Biochemist: One lysine stands out on the target, a tail assembly chaperone, because the starting minibinder is modelled with acidic side chains clustered around it.

The target sequence is MKKLPAIELKEYEIDEVDGEFVHNVTNTERHPLFFNNKSMLVGKQYGILEKGLEQELFSMLGVVDKKAIKSFTNGDEVDSEQVIKITELLSIDHMKDIIWLAFVGAKNGECYDLEEFKEKYDEDFQTTLGVYMEVLMSNFKENNQPNAFKTGLAKSVASLGGKK

The binder starts as SQFLKNVLIIISRYFAEQLEVTLENPKSDDDTRRLAAEKAVALYILIGAFGLKDERLRQSVKSLIGRFGKYLTDPEDIRDAEEILAQ

Structure prediction before any mutation:
């Protein structure tokens, strides 16, 4: 039995109580996440994904790179292109896009579109990053994906040496 | 910057968990274990370089290096693993 990650989507009301404005949660819905072939298709249609979730994994694994870390601590000139790429992946809007694709993949029909999803999704950056990482890692444990994690490890090691 | 450290801690925890799963899986081949061991060494260096204050994470990654460092083949990685384990 496979356990799926889940998120909460919220509805709000702004009330005035004793002359102060308060932001009240009026409804909370719990939804499963499952990044699957439907997620991939929708992601390509919306321009969120070019080559699927594997590119996301390769980029994240590239953060953990011995030569890059040693170069950084030595004060060498940093490859600004890699820093920009990592910063773009750490965009909360992008992470919400990926989480939405997993939300869509778990549904058997109509569900909130991207704009409505983002209006109801109310989590901070740290929580969002954790959910995003969960979606990434759970996707590469699935039997119907190739050994993408092994491939990602090989590519992240080989990117500096050129040998494979 | 505390923000970057928090980001790196989260990433490192998830990554360390996946490395452990891969290394402990009896069906993983030696190439996969070698690649994962190399990343475990890199992860430990990252934790130190960015001053990440998570002793449980640090010890778990060090344990992976101690248990699976035998799969390392690159002399630089072997030396780095030896230095880590001597701490």
């Amino acid at each position: 039995m496979k356990k799926l990650p889940a998120i909460e989507l919220k509805e709000y009301e702004i009330d005035e109580v004793d002359g102060e404005f308060v932001h009240n949660v009026t409804n909370t819905e719990r939804h499963p996440l499952f990044f699957n072939n439907k997620s991939m298709l929708v992601g390509k249609q919306y321009g969120i994904l070019e080559k699927g979730l594997e590119q996301e994994l390769f980029s994240m694994l590239g953060v953990v790179d011995k030569k890059a870390i040693k170069s950084f601590t030595n004060g060498d000139e940093v490859d600004s292109e890699q820093v920009i790429k990592i910063t773009e992946l750490l965009s909360i809007d992008h992470m919400k896009d990926i989480i939405w694709l997993a939300f869509v993949g778990a549904k058997n029909g109509e569900c909130y579109d991207l704009e409505e999803f983002k209006e109801k999704y109310d989590e901070d950056f740290q929580t969002t990053l954790g959910v995003y990482m969960e979606v990434l890692m759970s996707n590469f444990k699935e039997n119907n994906q190739p050994n993408a994690f092994k491939t990602g490890l090989a590519k992240s090691v080989a990117s500096l040496g050129g040998k494979k | 910057s505390q923000f970057l450290k928090n980001v790196l801690i989260i990433i490192s925890r998830y990554f360390a968990e996946q490395l452990e799963v891969t290394l402990e899986n009896p069906k993983s081949d030696d190439d996969t274990r070698r690649l994962a061991a190399e990343k475990a060494v890199a992860l430990y260096i990252l934790i130190g370089a960015f001053g990440l204050k998570d002793e449980r994470l640090r010890q778990s990654v060090k344990s992976l290096i101690g248990r699976f460092g035998k799969y390392l083949t690159d002399p630089e990685d072997i030396r780095d693993a030896e230095e880590i384990l001597a701490q």

Structural biologist: That is the target's Lys66, beside a largely nonpolar surface. Every structure and outcome here comes from prediction, with nothing measured at the bench. Substitutions are always in the binder, the residues they touch are the target's, and the baseline is the best design so far.

Biochemist: Take Leu8 to Ala, Ala36 to Asp, Leu46 to Met and Glu76 to Gln. Leu8 and Ala36 only graze the target, Leu46 rests on Val63, Val64 and Ile69, and Glu76 pairs with Lys66 and Lys70. Will the binder engage more strongly?

Structural biologist: No, much less strongly, the prediction says, and it offers no reliable pose. Neutralizing Glu76 may cost its salt bridges, though any of these substitutions could contribute.

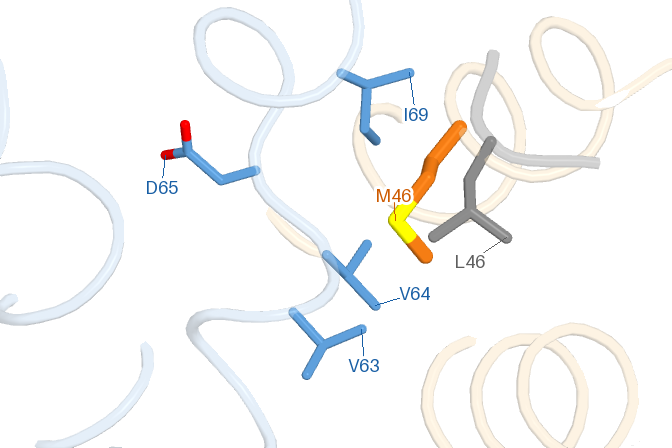
Leu46 to Met is overlaid on the earlier pose near target Val63, Val64 and Ile69, with the old side chain gray, the new one orange and the target blue. Each close-up shows one of several predicted models, with close polar atoms joined by dashes; the description keeps to bonds found in a majority of the models.

Biochemist: Does binding rise after Ile10 to Met, Ile11 to Met, Ile45 to Tyr and Glu76 to Lys? Ile10 touches Gln126 and Leu129, Ile11 touches Met60 and Met133, and Ile45 joins Glu76 at Lys66.

Structural biologist: No, predicted binding falls steeply, and the placement is uncertain. A lysine facing the target's lysines would plausibly be repelled.

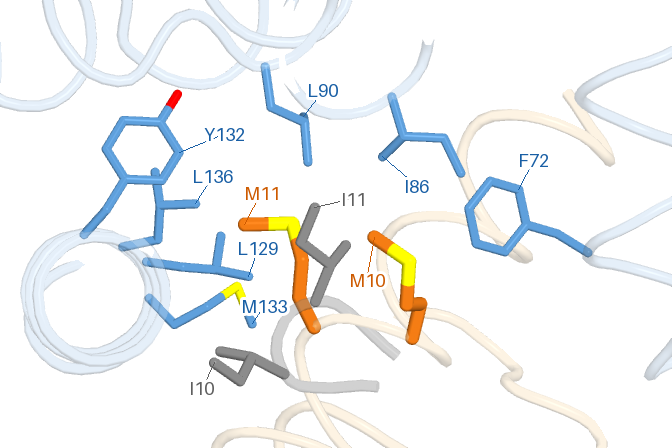
Ile10 to Met and Ile11 to Met are shown with target Leu90, Leu129 and Met133.

Biochemist: Do Thr22 to Ile, Asp31 to Glu and Thr32 to Asp leave affinity intact? Thr22 brushes Phe149, Asp31 has no stable partner, and Thr32 lies against Lys150.

Structural biologist: No, computed affinity drops. Without a trustworthy pose, contacts cannot explain why.

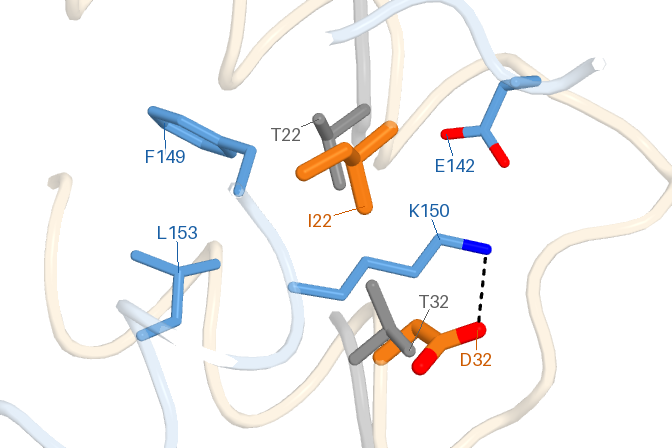
Thr22 to Ile and Thr32 to Asp appear with target Phe149 and Lys150.

Biochemist: Consider Phe3 to Tyr, Tyr14 to Phe, Phe50 to Leu and Asp77 to Met. Phe3 sits on Phe125, Tyr14 hydrogen-bonds to Gly130's backbone, Phe50 meets Phe72, and Asp77 pairs with Lys66. Is engagement stronger?

Structural biologist: No, it is predicted to be far weaker, with no dependable pose. Losing the binder's Tyr14 hydroxyl and Asp77 charge may both matter.

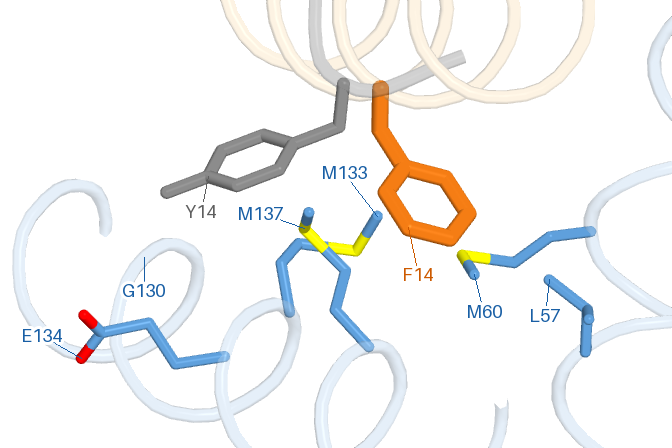
Tyr14 to Phe is drawn with target Gly130, Met133 and Glu134.

Biochemist: What about Ile11 to Val, Ser28 to Asn and Val41 to Ile? Ile11 contacts Met60 and Met133, Ser28 holds nothing steadily, and Val41 skims Lys66. Does binding rise?

Structural biologist: No, modelled binding falls, and the docking is unresolved. Valine may be too short to fill the space by those methionines.

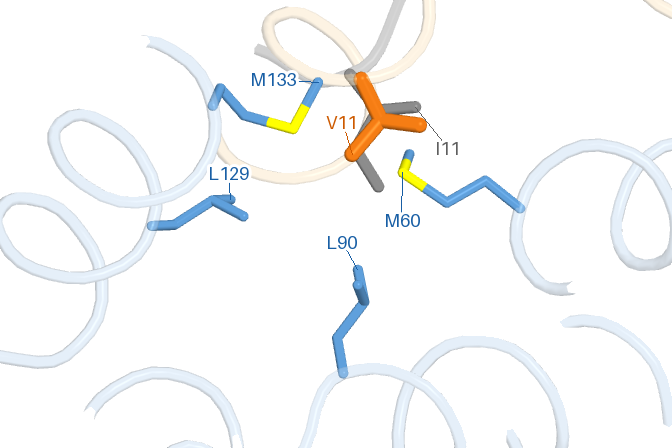
Ile11 to Val is shown with target Met60, Leu129 and Met133.

Biochemist: Does affinity survive Ile10 to Val, Phe15 to Trp, Thr32 to Asn and Leu43 to Phe? Ile10 touches Gln126 and Leu129, Thr32 touches Lys150, and Leu43 meets Val64. Phe15 sits among Leu61, Val64, Phe149 and Leu153.

Structural biologist: No, predicted affinity drops sharply, again without a credible pose. The larger rings might crowd the target around Val64. The starting design remains the baseline.

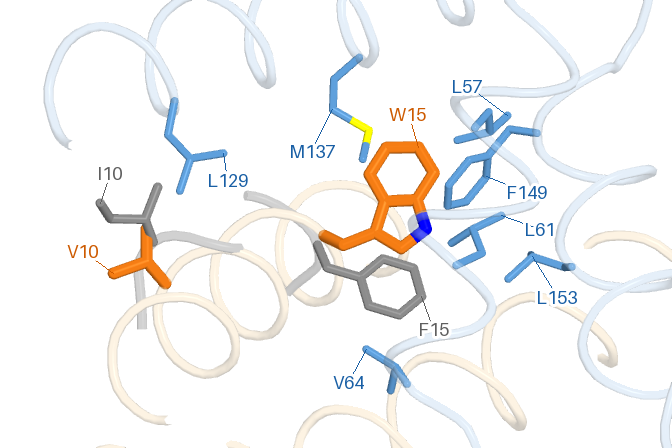
Phe15 to Trp and Ile10 to Val are overlaid on the earlier pose near target Leu61, Val64 and Leu129.

Biochemist: Now combine Gln18 to Phe with Asp31 to Glu and Thr32 to Asp. Gln18 lies on Met137 and Phe149, Asp31 is unpartnered, and Thr32 touches Lys150. Will the binder engage more strongly?

Structural biologist: Yes, far more strongly in the prediction, making this the baseline. The pose shifts, and the binder's Phe18 nestles among Leu57, Phe58, Leu61, Met137, Phe140 and Phe149. Its Glu31 reaches Lys150, Asp32 hydrogen-bonds to the backbone from Ala148 to Lys150, and Tyr14 now bonds to Glu134. The same acidic pair lost ground alongside Ile22, so filling that nonpolar pocket probably matters, although Phe18 is never tried alone.

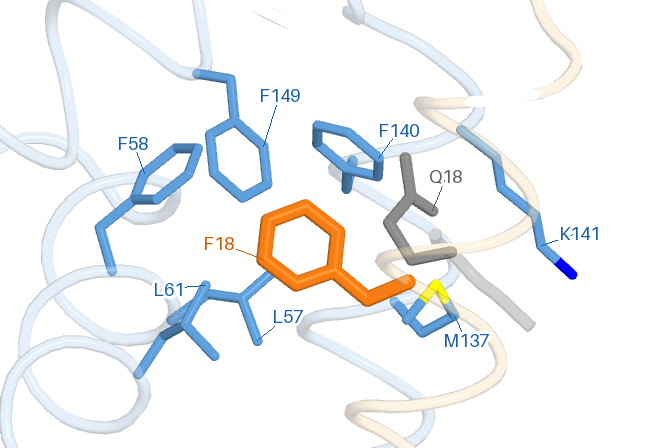
Gln18 to Phe appears with target Leu57, Phe58, Leu61, Met137, Phe140 and Phe149.

Biochemist: From there, does binding rise with Phe3 to Leu, Leu8 to Ile, Tyr14 to Phe and Ala42 to Phe? Phe3 rests on Phe125, Leu8 grazes Ile86, Tyr14 bonds to Glu134, and Ala42 fits against Val64 and Lys66.

Structural biologist: No, computed binding falls a long way, and no convincing pose emerges. Removing the binder's Tyr14 hydroxyl is again suspect, but a ring replacing Ala42 could also clash.

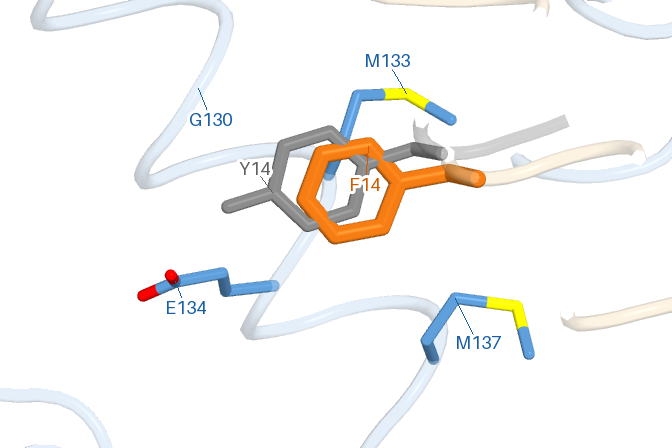
Tyr14 to Phe is shown with target Met133, Glu134 and Met137.

Biochemist: Is affinity intact after Phe15 to Leu, Val41 to Ile, Ile45 to Leu and Lys53 to Asp? Phe15 covers Met60, Leu61 and Val64, Val41 skims Lys66, Ile45 meets Lys66 and Lys70, and Lys53 has no regular partner.

Structural biologist: Predicted affinity actually increases, so this becomes the baseline. The binder's Leu15 keeps only Leu61, and the other substituted positions contact much as before. Its Asn6 gains a hydrogen bond to Gln126, and Tyr14 reaches Met137. Leucine may let the helix settle better, but the contacts give no clear explanation.

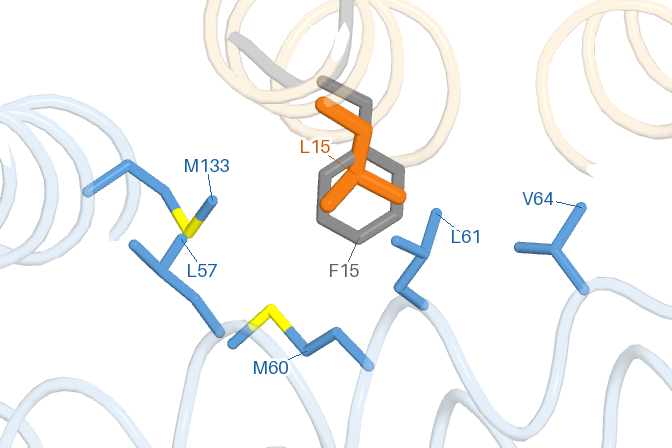
Phe15 to Leu is drawn with target Met60, Leu61 and Val64.

Biochemist: Take Leu15 to Ile, Phe18 to Ile, Val21 to Ala and Phe50 to Leu. Leu15 touches Leu61, Phe18 fills its pocket, Val21 meets Phe140, and Phe50 lies on Phe72 and Val83. Is engagement stronger?

Structural biologist: No, it is modelled as much weaker. The binder's Ile15 keeps Leu61, but Ile18 reaches only Leu57 and Phe140. Its Ala21 trades Phe140 for Lys141, and Leu50 merely brushes Val78. An underfilled pocket seems the likeliest cause.

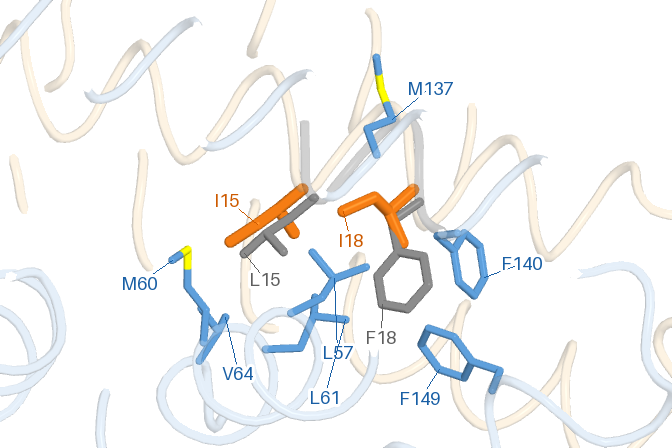
Phe18 to Ile and Leu15 to Ile appear with target Leu57, Leu61 and Phe140.

Biochemist: Does binding rise after Asp29 to Trp, Lys39 to Ile and Glu76 to Tyr? Asp29 pairs with Lys150, Lys39 hydrogen-bonds to the backbone of Leu61 and Val64, and Glu76 pairs with Lys66 and Lys70.

Structural biologist: No, predicted binding falls heavily. The binder's Trp29 just grazes Asn147, Tyr76 finds no lasting contact, and Ile39 leans on Leu61 and Leu153 but cannot make those hydrogen bonds. The added nonpolar bulk apparently cannot replace the polar links.

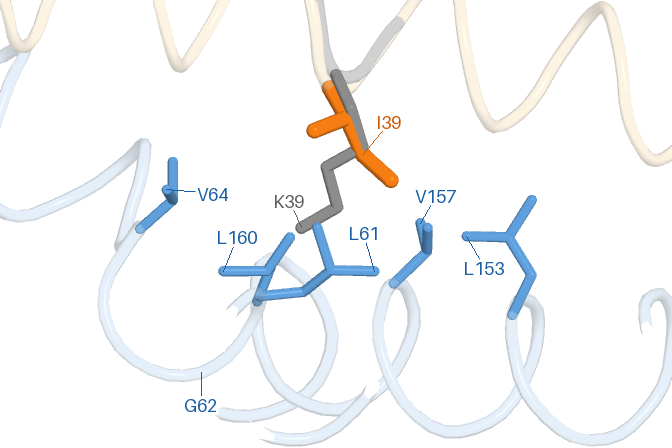
Lys39 to Ile is shown with target Leu61, Val64 and Leu153.

Biochemist: Do Thr22 to Ile, Ser28 to Asn, Gly48 to Gln and Phe50 to Gln preserve affinity? Thr22 touches Phe149, Ser28 and Gly48 have no steady partners, and Phe50 covers Phe72 and Val83.

Structural biologist: Computed affinity actually increases, and this variant becomes the baseline. The binder's Ile22 spans Phe140 and Phe149, and Asn28 bonds to Asn147's backbone. Its Gln48 stays free, while Gln50 only skims Phe72 and Val83. Ile22 and Asn28 each appeared in weaker-ranked variants earlier, so any benefit may depend on the shifted pose.

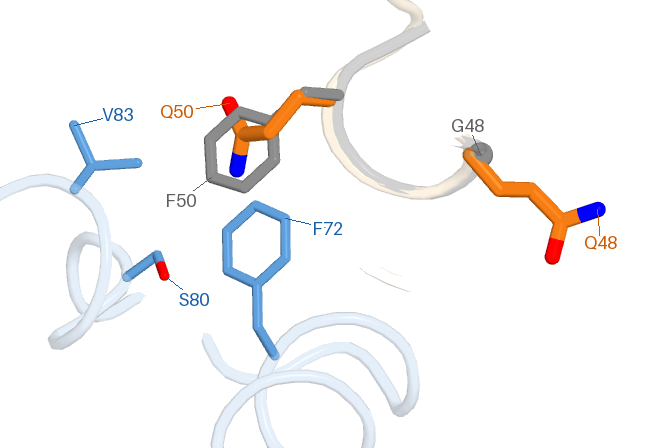
Phe50 to Gln and Gly48 to Gln are drawn with target Phe72 and Val83.

Biochemist: Will Ala36 to Trp, Ile41 to Val and Leu46 to Asn strengthen engagement? Ala36 sits against Phe149, Ile41 brushes Lys66, and Leu46 rests on Val64 and Ile69.

Structural biologist: No, the prediction is far weaker. The binder's Trp36 reaches Phe58 and Leu61, while its Phe18, Leu19 and Ile22 all lose Phe149, suggesting that tryptophan displaces that target ring. Its Asn46 keeps only Ile69, and Val41 loses touch.

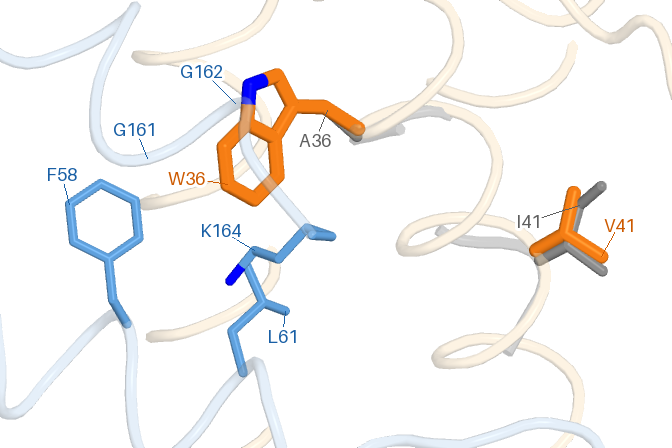
Ala36 to Trp and Ile41 to Val appear near target Phe58 and Leu61, with the old binder overlaid on the new pose.

Biochemist: Does binding rise with Leu4 to Ala, Val21 to Arg and Asp80 to Ala? Leu4 touches Val83, Val21 touches Phe140, and Asp80 pairs with Lys66 and Lys70.

Structural biologist: No, modelled binding falls. The binder's Ala4 grazes Thr87, Arg21 bonds to Met137's backbone, and Ala80 meets Phe72. Its Glu38 picks up Lys66, but the salt bridges from position 80 and from Glu17 to Lys141 disappear, which may outweigh the gains.

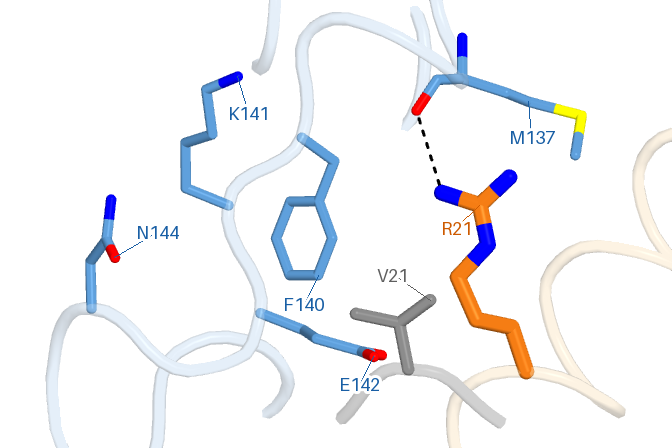
Val21 to Arg is shown with target Met137, Phe140 and Lys141.

Biochemist: Is affinity intact after Leu15 to Gln, Glu31 to Arg, Ala49 to Trp and Gln50 to Ile? Leu15 touches Met60 and Leu61, Glu31 pairs with Lys150, and Ala49 and Gln50 both brush Phe72.

Structural biologist: No, predicted affinity drops greatly. The binder's Gln15 bonds to Leu61's backbone and Trp49 engages Phe72 and Thr73, but Ile50 makes no steady contact and Arg31 abandons Lys150. Reversing that charge and putting an amide on a nonpolar patch are both plausible costs.

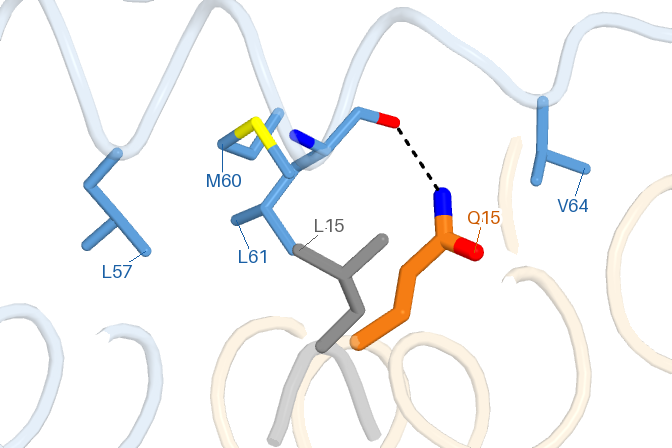
Leu15 to Gln is drawn with target Met60, Leu61 and Val64.

Biochemist: Which design is best overall?

Structural biologist: The baseline formed by Thr22 to Ile, Ser28 to Asn, Gly48 to Gln and Phe50 to Gln, which also carries the substitutions from the Phe18 and Leu15 baselines. It is predicted to bind far better than the start, with a confidently modelled interface.

Its sequence is SQFLKNVLIIISRYLAEFLEVILENPKNDDEDRRLAAEKAIALYLLIQAQGLDDERLRQSVKSLIGRFGKYLTDPEDIRDAEEILAQ

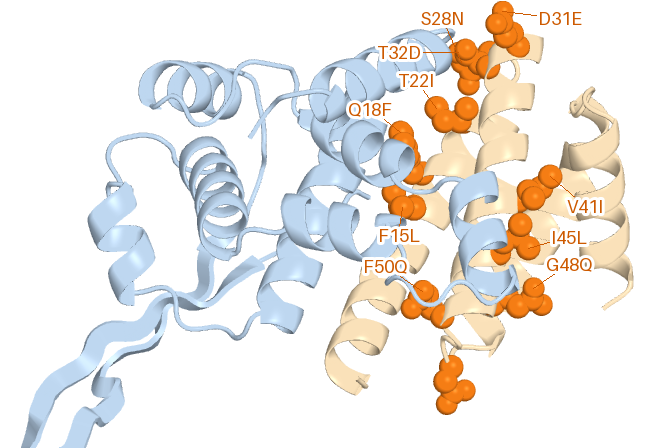
The final complex shows the target in pale blue and the binder in pale orange, with orange spheres for side chains that differ from the start.

Biochemist: So what does this target want?

Structural biologist: Substitutions came in groups, so individual preferences are inferences. The predictions favor a nonpolar core on the binder: Phe18 in the pocket between the target's Leu57 and Phe149, supported by Ile11, Leu15, Val21 and Ile22, with Leu46 farther along. They favor hydrogen bonds from the binder's Tyr14 to Glu134, and from its Asn28, Asp32 and Lys39 to the target's backbone. Acidic side chains suit binder position 31, facing Lys150, and positions 76, 77 and 80, around Lys66 and Lys70. They disfavor removing or reversing those charges, shrinking Phe18, and putting bulky rings in place of the binder's Ala36 or Ala42.